Target: large ribosomal subunit protein uL24 from Thermococcus kodakarensis.

Target sequence: MKLDMKQPRKQRKFLYNAPLHLRGKIMSAPLSKELREKYGVRNLPIRVGDKVKVMRGDFKGVEGKVVEVDLRRYRIHVEGVTHKKTDGTEVFYPLHPSNVMIVELNLEDEKREKIIERRAA

Starting nanobody, numbered sequentially along the chain: QVQLQESGGGLVQPGGSLRLSCAASGFTISDAYMSWVRQAPGEGREWVSDIWRRRGSTYYADSVKGRFTIARDNVKNTLYLLMDSLKSDDTAVYYCARGKDGTVSGTNYDYWGQGTQVTVSS

Here is the predicted structure of the unmutated complex.
Amino acid sequence: MKLDMKQPRKQRKFLYNAPLHLRGKIMSAPLSKELREKYGVRNLPIRVGDKVKVMRGDFKGVEGKVVEVDLRRYRIHVEGVTHKKTDGTEVFYPLHPSNVMIVELNLEDEKREKIIERRAA
Amino acid sequence: QVQLQESGGGLVQPGGSLRLSCAASGFTISDAYMSWVRQAPGEGREWVSDIWRRRGSTYYADSVKGRFTIARDNVKNTLYLLMDSLKSDDTAVYYCARGKDGTVSGTNYDYWGQGTQVTVSS
């Protein structure tokens, strides 16, 4: 889904009001080149348990499993992508899905398998 | 205890055919993502083909599409690779591999067989 950058107030309203099923689609990330070539799918909604590689920012190059998908804030949490608070506690550094690439797919959910099988046919 | 045992490799002329077998024990082959992966001398491992669990969707590397066929026999618990129109570039050790439970990736396998040599030369 592509948002209209020319009208930022309309974009903020759309994201704030979007229903959960649409938020899931917004929370998509591209697949690695290898996965795209093997299975013919370019992007998918991110799921907990997927392995991702951070493509931009301070954590560029870090790979880790997705441990949380926050549809309210449009953010994900990834193993190893953390920062320390003043008291030394480590907390997740939230990432936007546009900044990651899926390198391993979690297919425990059969519906996700069927989506890939349908697109690859 | 999971085991994978390949067989059926050998020496074949260009344009020839071979059928590789991979006998699986310790698990039900139709419950797993199964792959053939090959390795030519002095090179890294190259993915050849997948068959996905249950419904048996198949996927192939571009280098083998139209020439190779992956199949499984759920009664014998055996994976096959039927290789036709073999070329010298197909010379490699062929491995049967099981994908990690619940995931697919390009290189993430939890069990491998010992491999079977395929040599294509005149």

All structures and binding outcomes here were computed rather than measured.

Candidate 1, Trp52→Leu + Thr103→Tyr + Val104→Phe, was predicted to bind far more weakly than its parent, the starting nanobody. In the parent, CDR2 residue Trp52 lay against target Tyr39, Leu107, Glu113, Ile116 and Glu117, while CDR3 residue Val104 met target Tyr39, Leu105 and Leu107. The mutant could not be placed reliably, perhaps because both side chains covering this partly hydrophobic patch had changed size.

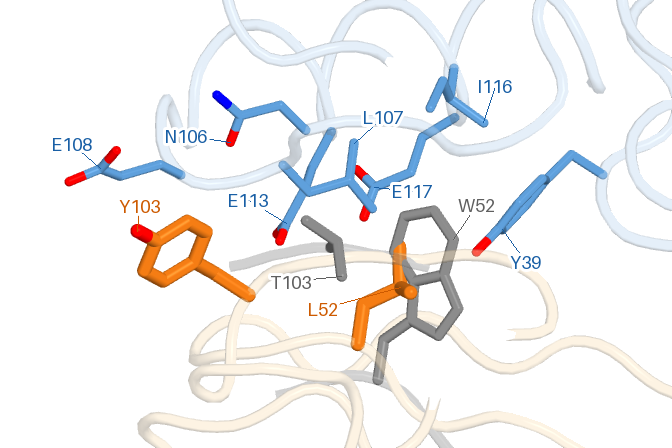
Trp52→Leu and Thr103→Tyr, with old side chains in gray, new ones in orange and target residues, including Tyr39, Leu107 and Ile116, in blue. Only one of the repeated predictions is pictured each time, with dashes for its possible hydrogen bonds; the text follows the consensus of the predictions, so the two can differ.

Candidate 2 carried Trp52→Leu + Thr103→Ser + Val104→Ala, a combination predicted to destabilize the complex greatly. No dependable binding mode emerged. Binder Thr103 had only grazed the target, so lost hydrophobic bulk at positions 52 and 104 seemed the likelier cause.

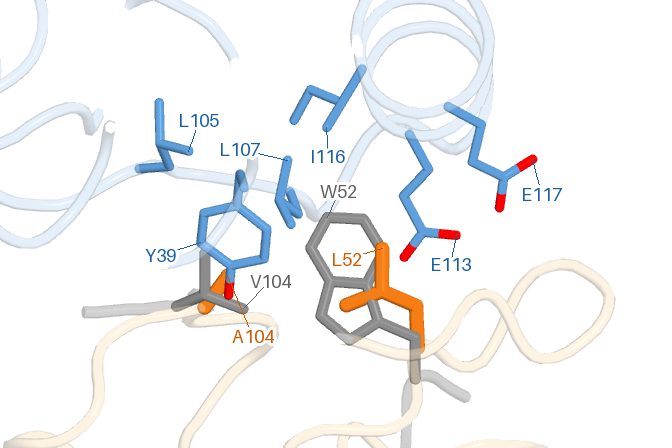
Val104→Ala and Trp52→Leu with target Tyr39, Leu105, Leu107 and Ile116.

With Asp50→Ile + Ser57→Arg + Asn108→Glu, candidate 3 was predicted to bind much more weakly. In the parent, Asp50 hydrogen-bonded to target Tyr39, Ser57 rested on target Glu117, and Asn108 hydrogen-bonded to target Glu104. The new geometry was uncertain, but isoleucine could not make the side-chain bond to Tyr39, and glutamate may have repelled Glu104.

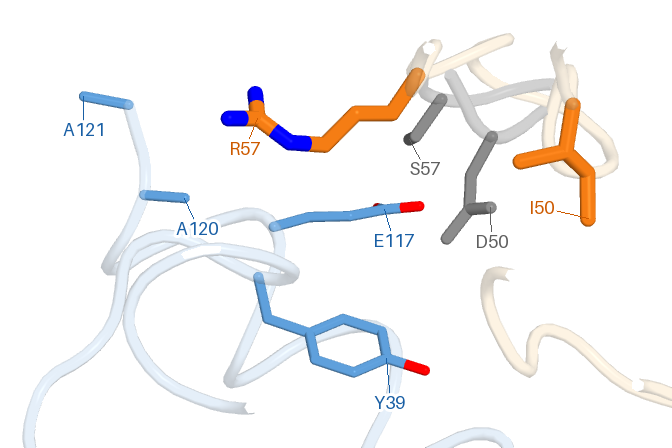
Ser57→Arg and Asp50→Ile with target Tyr39, Glu117 and Ala120.

Arg55→Lys + Ser57→Phe + Ser105→Gln, in candidate 4, was predicted to destabilize the complex severely. Binder Arg55 had formed salt bridges with Glu110, Glu113 and Glu117 along a target helix. Lysine may have spanned these carboxylates less well, or phenylalanine may have been too large beside Glu117, but there was no trustworthy structure to check.

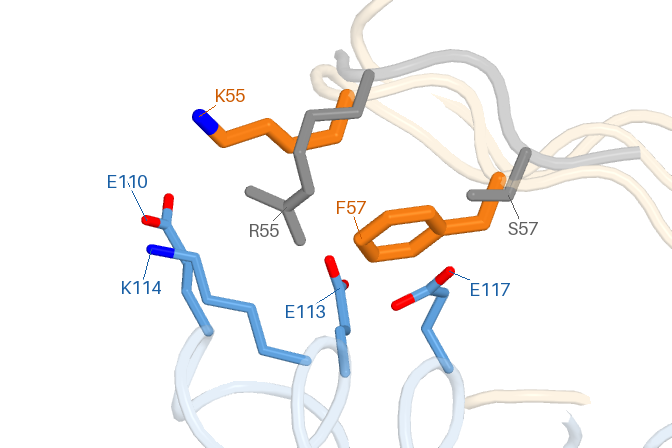
Arg55→Lys and Ser57→Phe with target Glu110, Glu113, Lys114 and Glu117.

Candidate 5 combined Trp52→Phe + Ser57→Arg + Thr103→Ser and was predicted to bind far more weakly. Its placement was unresolved. Binder position 52 stayed aromatic, and Arg57 might have paired with target Glu117, but its bulk could equally have disturbed the close approach that serine allowed.

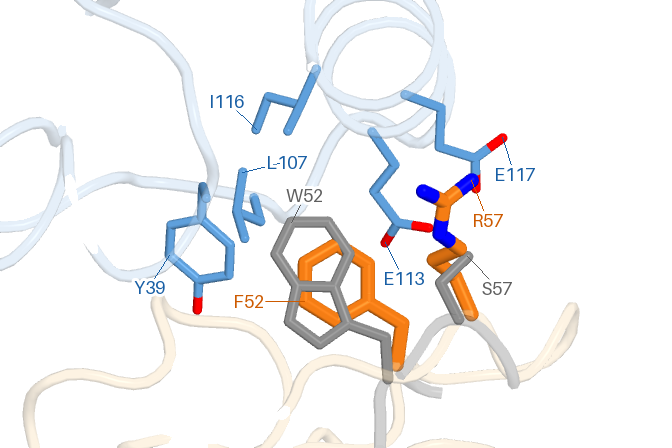
Trp52→Phe and Ser57→Arg with target Tyr39, Leu107, Ile116 and Glu117.

Candidate 6, Trp52→Phe + Lys100→Ser + Asp101→Ser, was predicted to bind more tightly and became the parent. Phe52 kept the hydrophobic contacts with target Tyr39, Leu107 and Ile116 while leaving the glutamates. Ser100 made no lasting contact, and Ser101 only brushed target Glu108. Nearby, binder Gly102 gained a backbone hydrogen bond with Glu108, although binder Asn108 lost its bond to target Glu104. No single mutation could be credited, but the tolerance of Phe52 here cast suspicion on its companions in candidate 5.

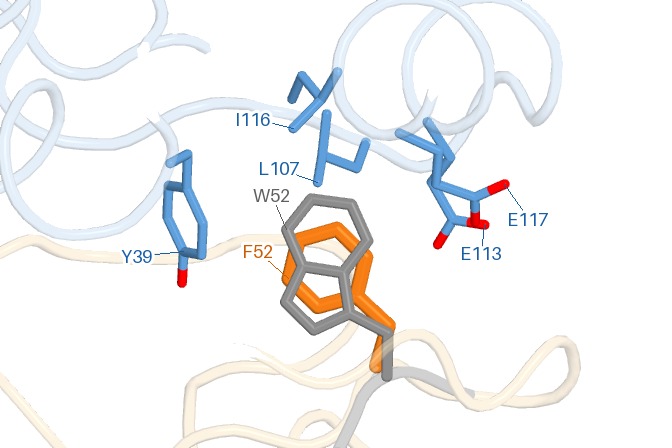
Trp52→Phe with target Tyr39, Leu107, Glu113, Ile116 and Glu117.

In candidate 7, Arg55→Tyr + Ser105→Leu + Gly106→Asp was predicted to destabilize the complex greatly. Tyr55 replaced a salt bridge to target Glu117 with a hydrogen bond. The new leucine reached target Leu35, Tyr39, Leu105 and Leu107, a seemingly good chemical match. However, Asp106 lost glycine's backbone bonds to target Lys38 and Val103 and sat close to target Glu104. Repulsion and lost polar contacts plausibly outweighed the added packing.

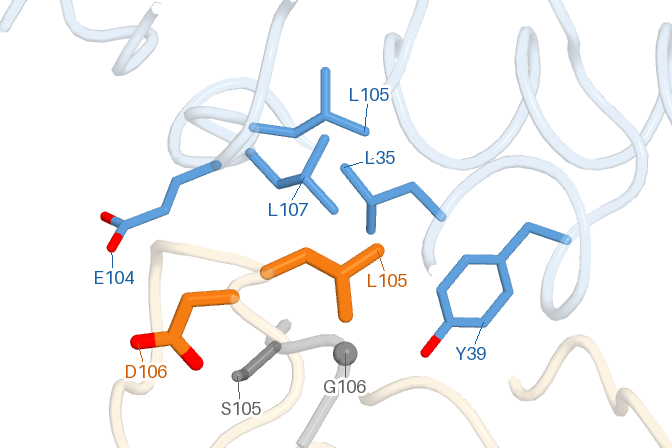
Ser105→Leu and Gly106→Asp with target Leu35, Tyr39, Glu104, Leu105 and Leu107, the old binder overlaid on the new pose.

Candidate 8 introduced Arg54→Asn + Gly102→Ala and was predicted to bind more weakly. Neither residue at binder position 54 held a steady contact. Ala102 kept the backbone bond to target Leu107 but traded the one to Glu108 for simple packing, and binder Ser57 lost its hold on target Glu117. The missing hydrogen bonds may have accounted for the decline.

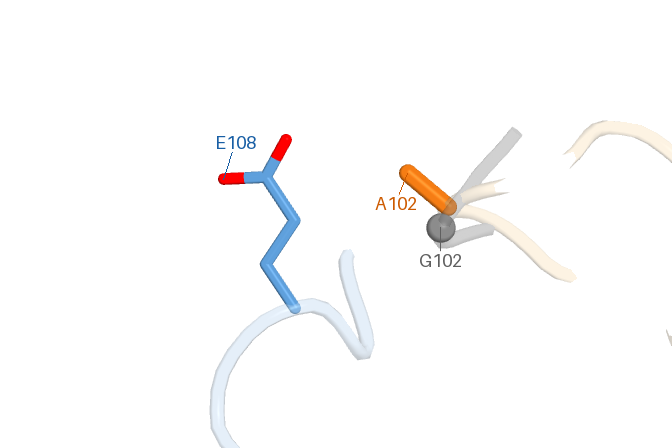
Gly102→Ala with target Glu108.

Much weaker binding was not confined to any one loop in the prediction for candidate 9, Phe52→Leu + Ser57→Arg + Val104→Phe, which altered both CDR2 and CDR3. No reliable arrangement was found. The parent's Phe52 and Val104 shared target Tyr39 and Leu107, and its Ser57 hydrogen-bonded to target Glu117, so several close fits may have been disturbed together.

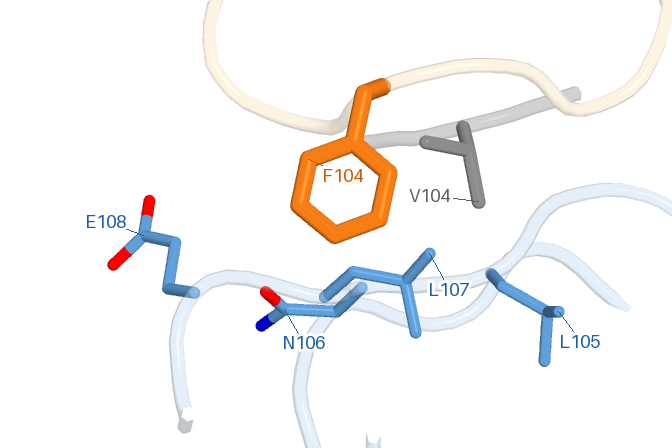
Val104→Phe with target Leu105, Asn106, Leu107 and Glu108, the old binder overlaid on the new pose.

Candidate 10, Arg53→Glu + Gly102→Gln + Gly106→Lys, was predicted to bind far more weakly. Binder Arg53 had formed a salt bridge with target Glu113, which glutamate would be expected to repel. Both glycines had made backbone hydrogen bonds to the target that long side chains might distort. The modelled position was too uncertain to confirm either idea.

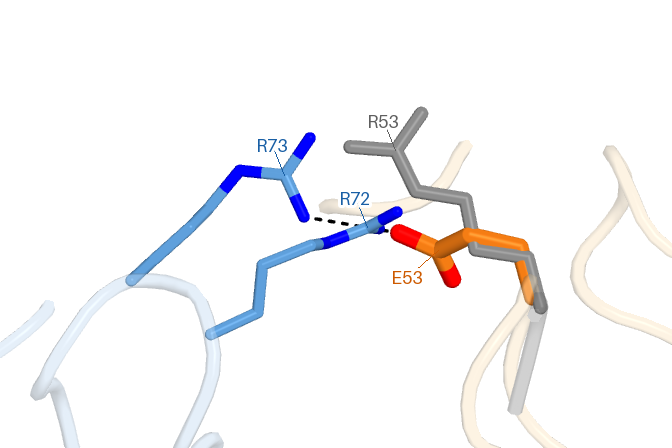
Arg53→Glu with target Arg72 and Arg73, the old binder overlaid on the new pose.

Arg54→Tyr + Ser100→Lys + Ser105→Ile was predicted to stabilize the complex, making candidate 11 the parent. Where Arg54 had lacked a steady partner, Tyr54 lay against target Glu108, Glu110 and Glu113 and hydrogen-bonded to the Glu108 backbone. Ile105 engaged target Tyr39, Leu105 and Leu107, whereas serine had contacted Lys38 and Glu104. The restored Lys100 scarcely reached the target. The new packing apparently outweighed the loss of binder Arg53's salt bridge to target Glu113. It also suggested that hydrophobicity at binder position 105 had not itself been the problem in candidate 7.

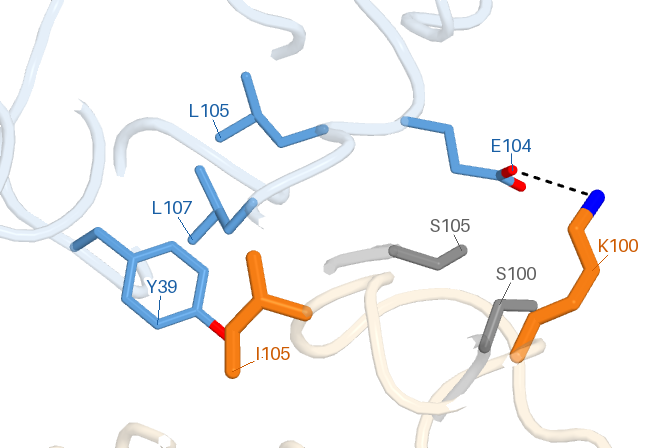
Ser105→Ile and Ser100→Lys with target Tyr39, Glu104, Leu105 and Leu107, the old binder overlaid on the new pose.

With Tyr54→Glu + Tyr59→Phe, candidate 12 was predicted to bind more weakly. Glu54 gave up the tyrosine's contacts and brought a negative charge near target Glu110, while Phe59 still leaned on target Tyr39. Position 54 therefore seemed the likelier cause, and the return of binder Arg53's salt bridge did not compensate.

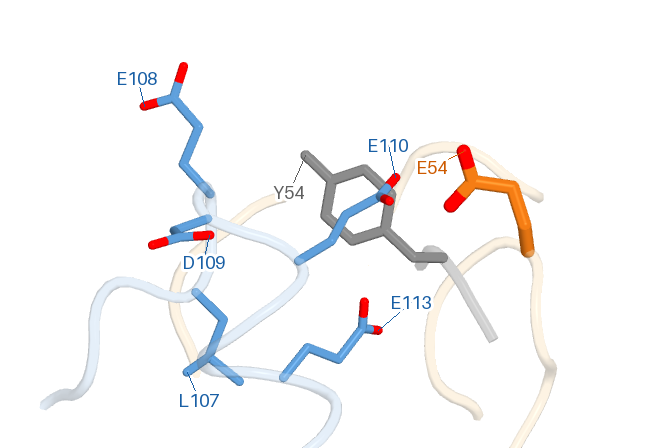
Tyr54→Glu with target Glu108, Asp109, Glu110 and Glu113.

Ile29→Val + Asn108→Lys left the predicted binding of candidate 13 essentially unchanged, and the parent was kept. Binder position 29 had no persistent contact before or after. Lys108 touched target Glu104 but lost asparagine's hydrogen bond and formed no salt bridge, so the opposite charge brought no evident benefit.

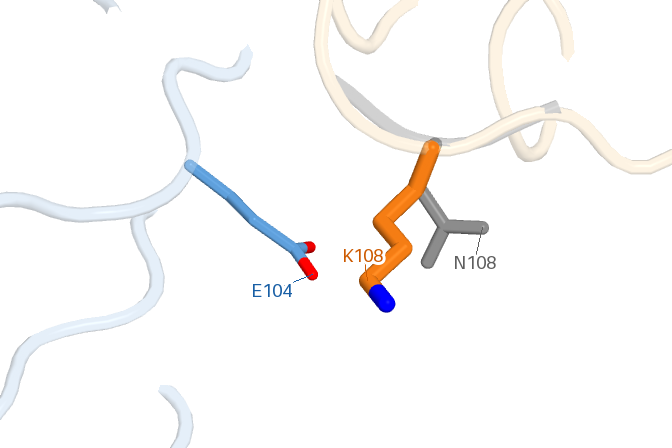
Asn108→Lys with target Glu104.

Candidate 14, Gly56→Arg + Ser101→Asp, was predicted to bind slightly more tightly, and both mutations were kept. Arg56 only skimmed target Glu113, and the restored Asp101 had no steady partner. Binder Phe52 regained target Leu107 but left Tyr39, among other packing shifts. The contacts did not explain the small gain, though long-range attraction between arginine and the acidic helix was possible.

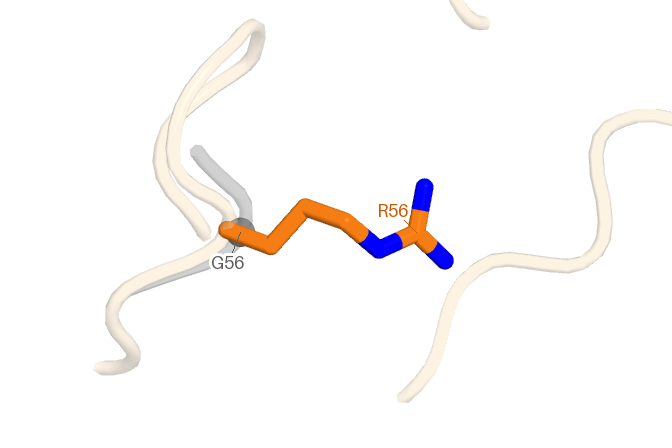
Gly56→Arg, with no target residue near enough to be drawn.

Candidate 14 was the best design overall. It differed from the start by Trp52→Phe + Arg54→Tyr + Gly56→Arg + Ser105→Ile and was predicted to bind far more tightly, with a confidently modelled interface.

Final sequence: QVQLQESGGGLVQPGGSLRLSCAASGFTISDAYMSWVRQAPGEGREWVSDIFRYRRSTYYADSVKGRFTIARDNVKNTLYLLMDSLKSDDTAVYYCARGKDGTVIGTNYDYWGQGTQVTVSS

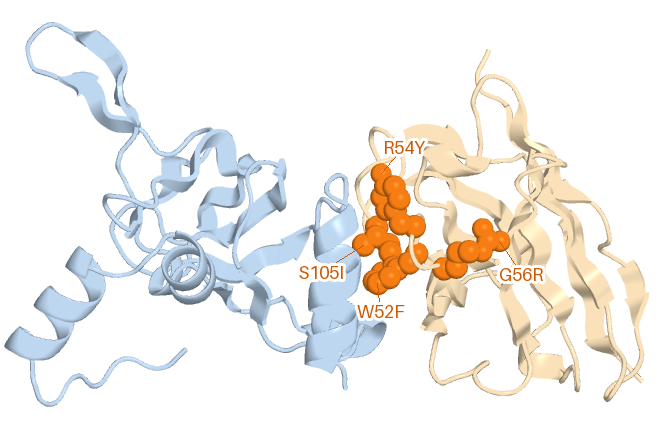
The whole final complex, with the target in pale blue, the binder in pale orange and side chains that differ from the start as orange spheres.

Taken together, the predictions favored hydrophobic cover for target Tyr39, Leu107 and Ile116, supplied by an aromatic residue at binder position 52 and isoleucine at 105. Hydrogen bonds surrounded this patch, running from binder Tyr33 to target Glu113, Asp50 to Tyr39, and Asn108 to Glu104. CDR3 also paired backbone to backbone with a target loop, binder Thr103 with Leu107 and binder Ile105 with Leu105. Along the target's acidic helix, the favored binder had tyrosine at 54, arginines at 53 and 55, the latter salt-bridged to Glu117, and a small hydrogen-bonding serine at 57.

The predictions disfavored acidic residues at binder positions 53, 54, 106 and 108, all near target glutamates. They also went against bulky residues at 57, replacement of Gly102 or Gly106, and leucine at 52 combined with replacement of Val104. Because every candidate carried several mutations, these preferences remained inferences from combinations.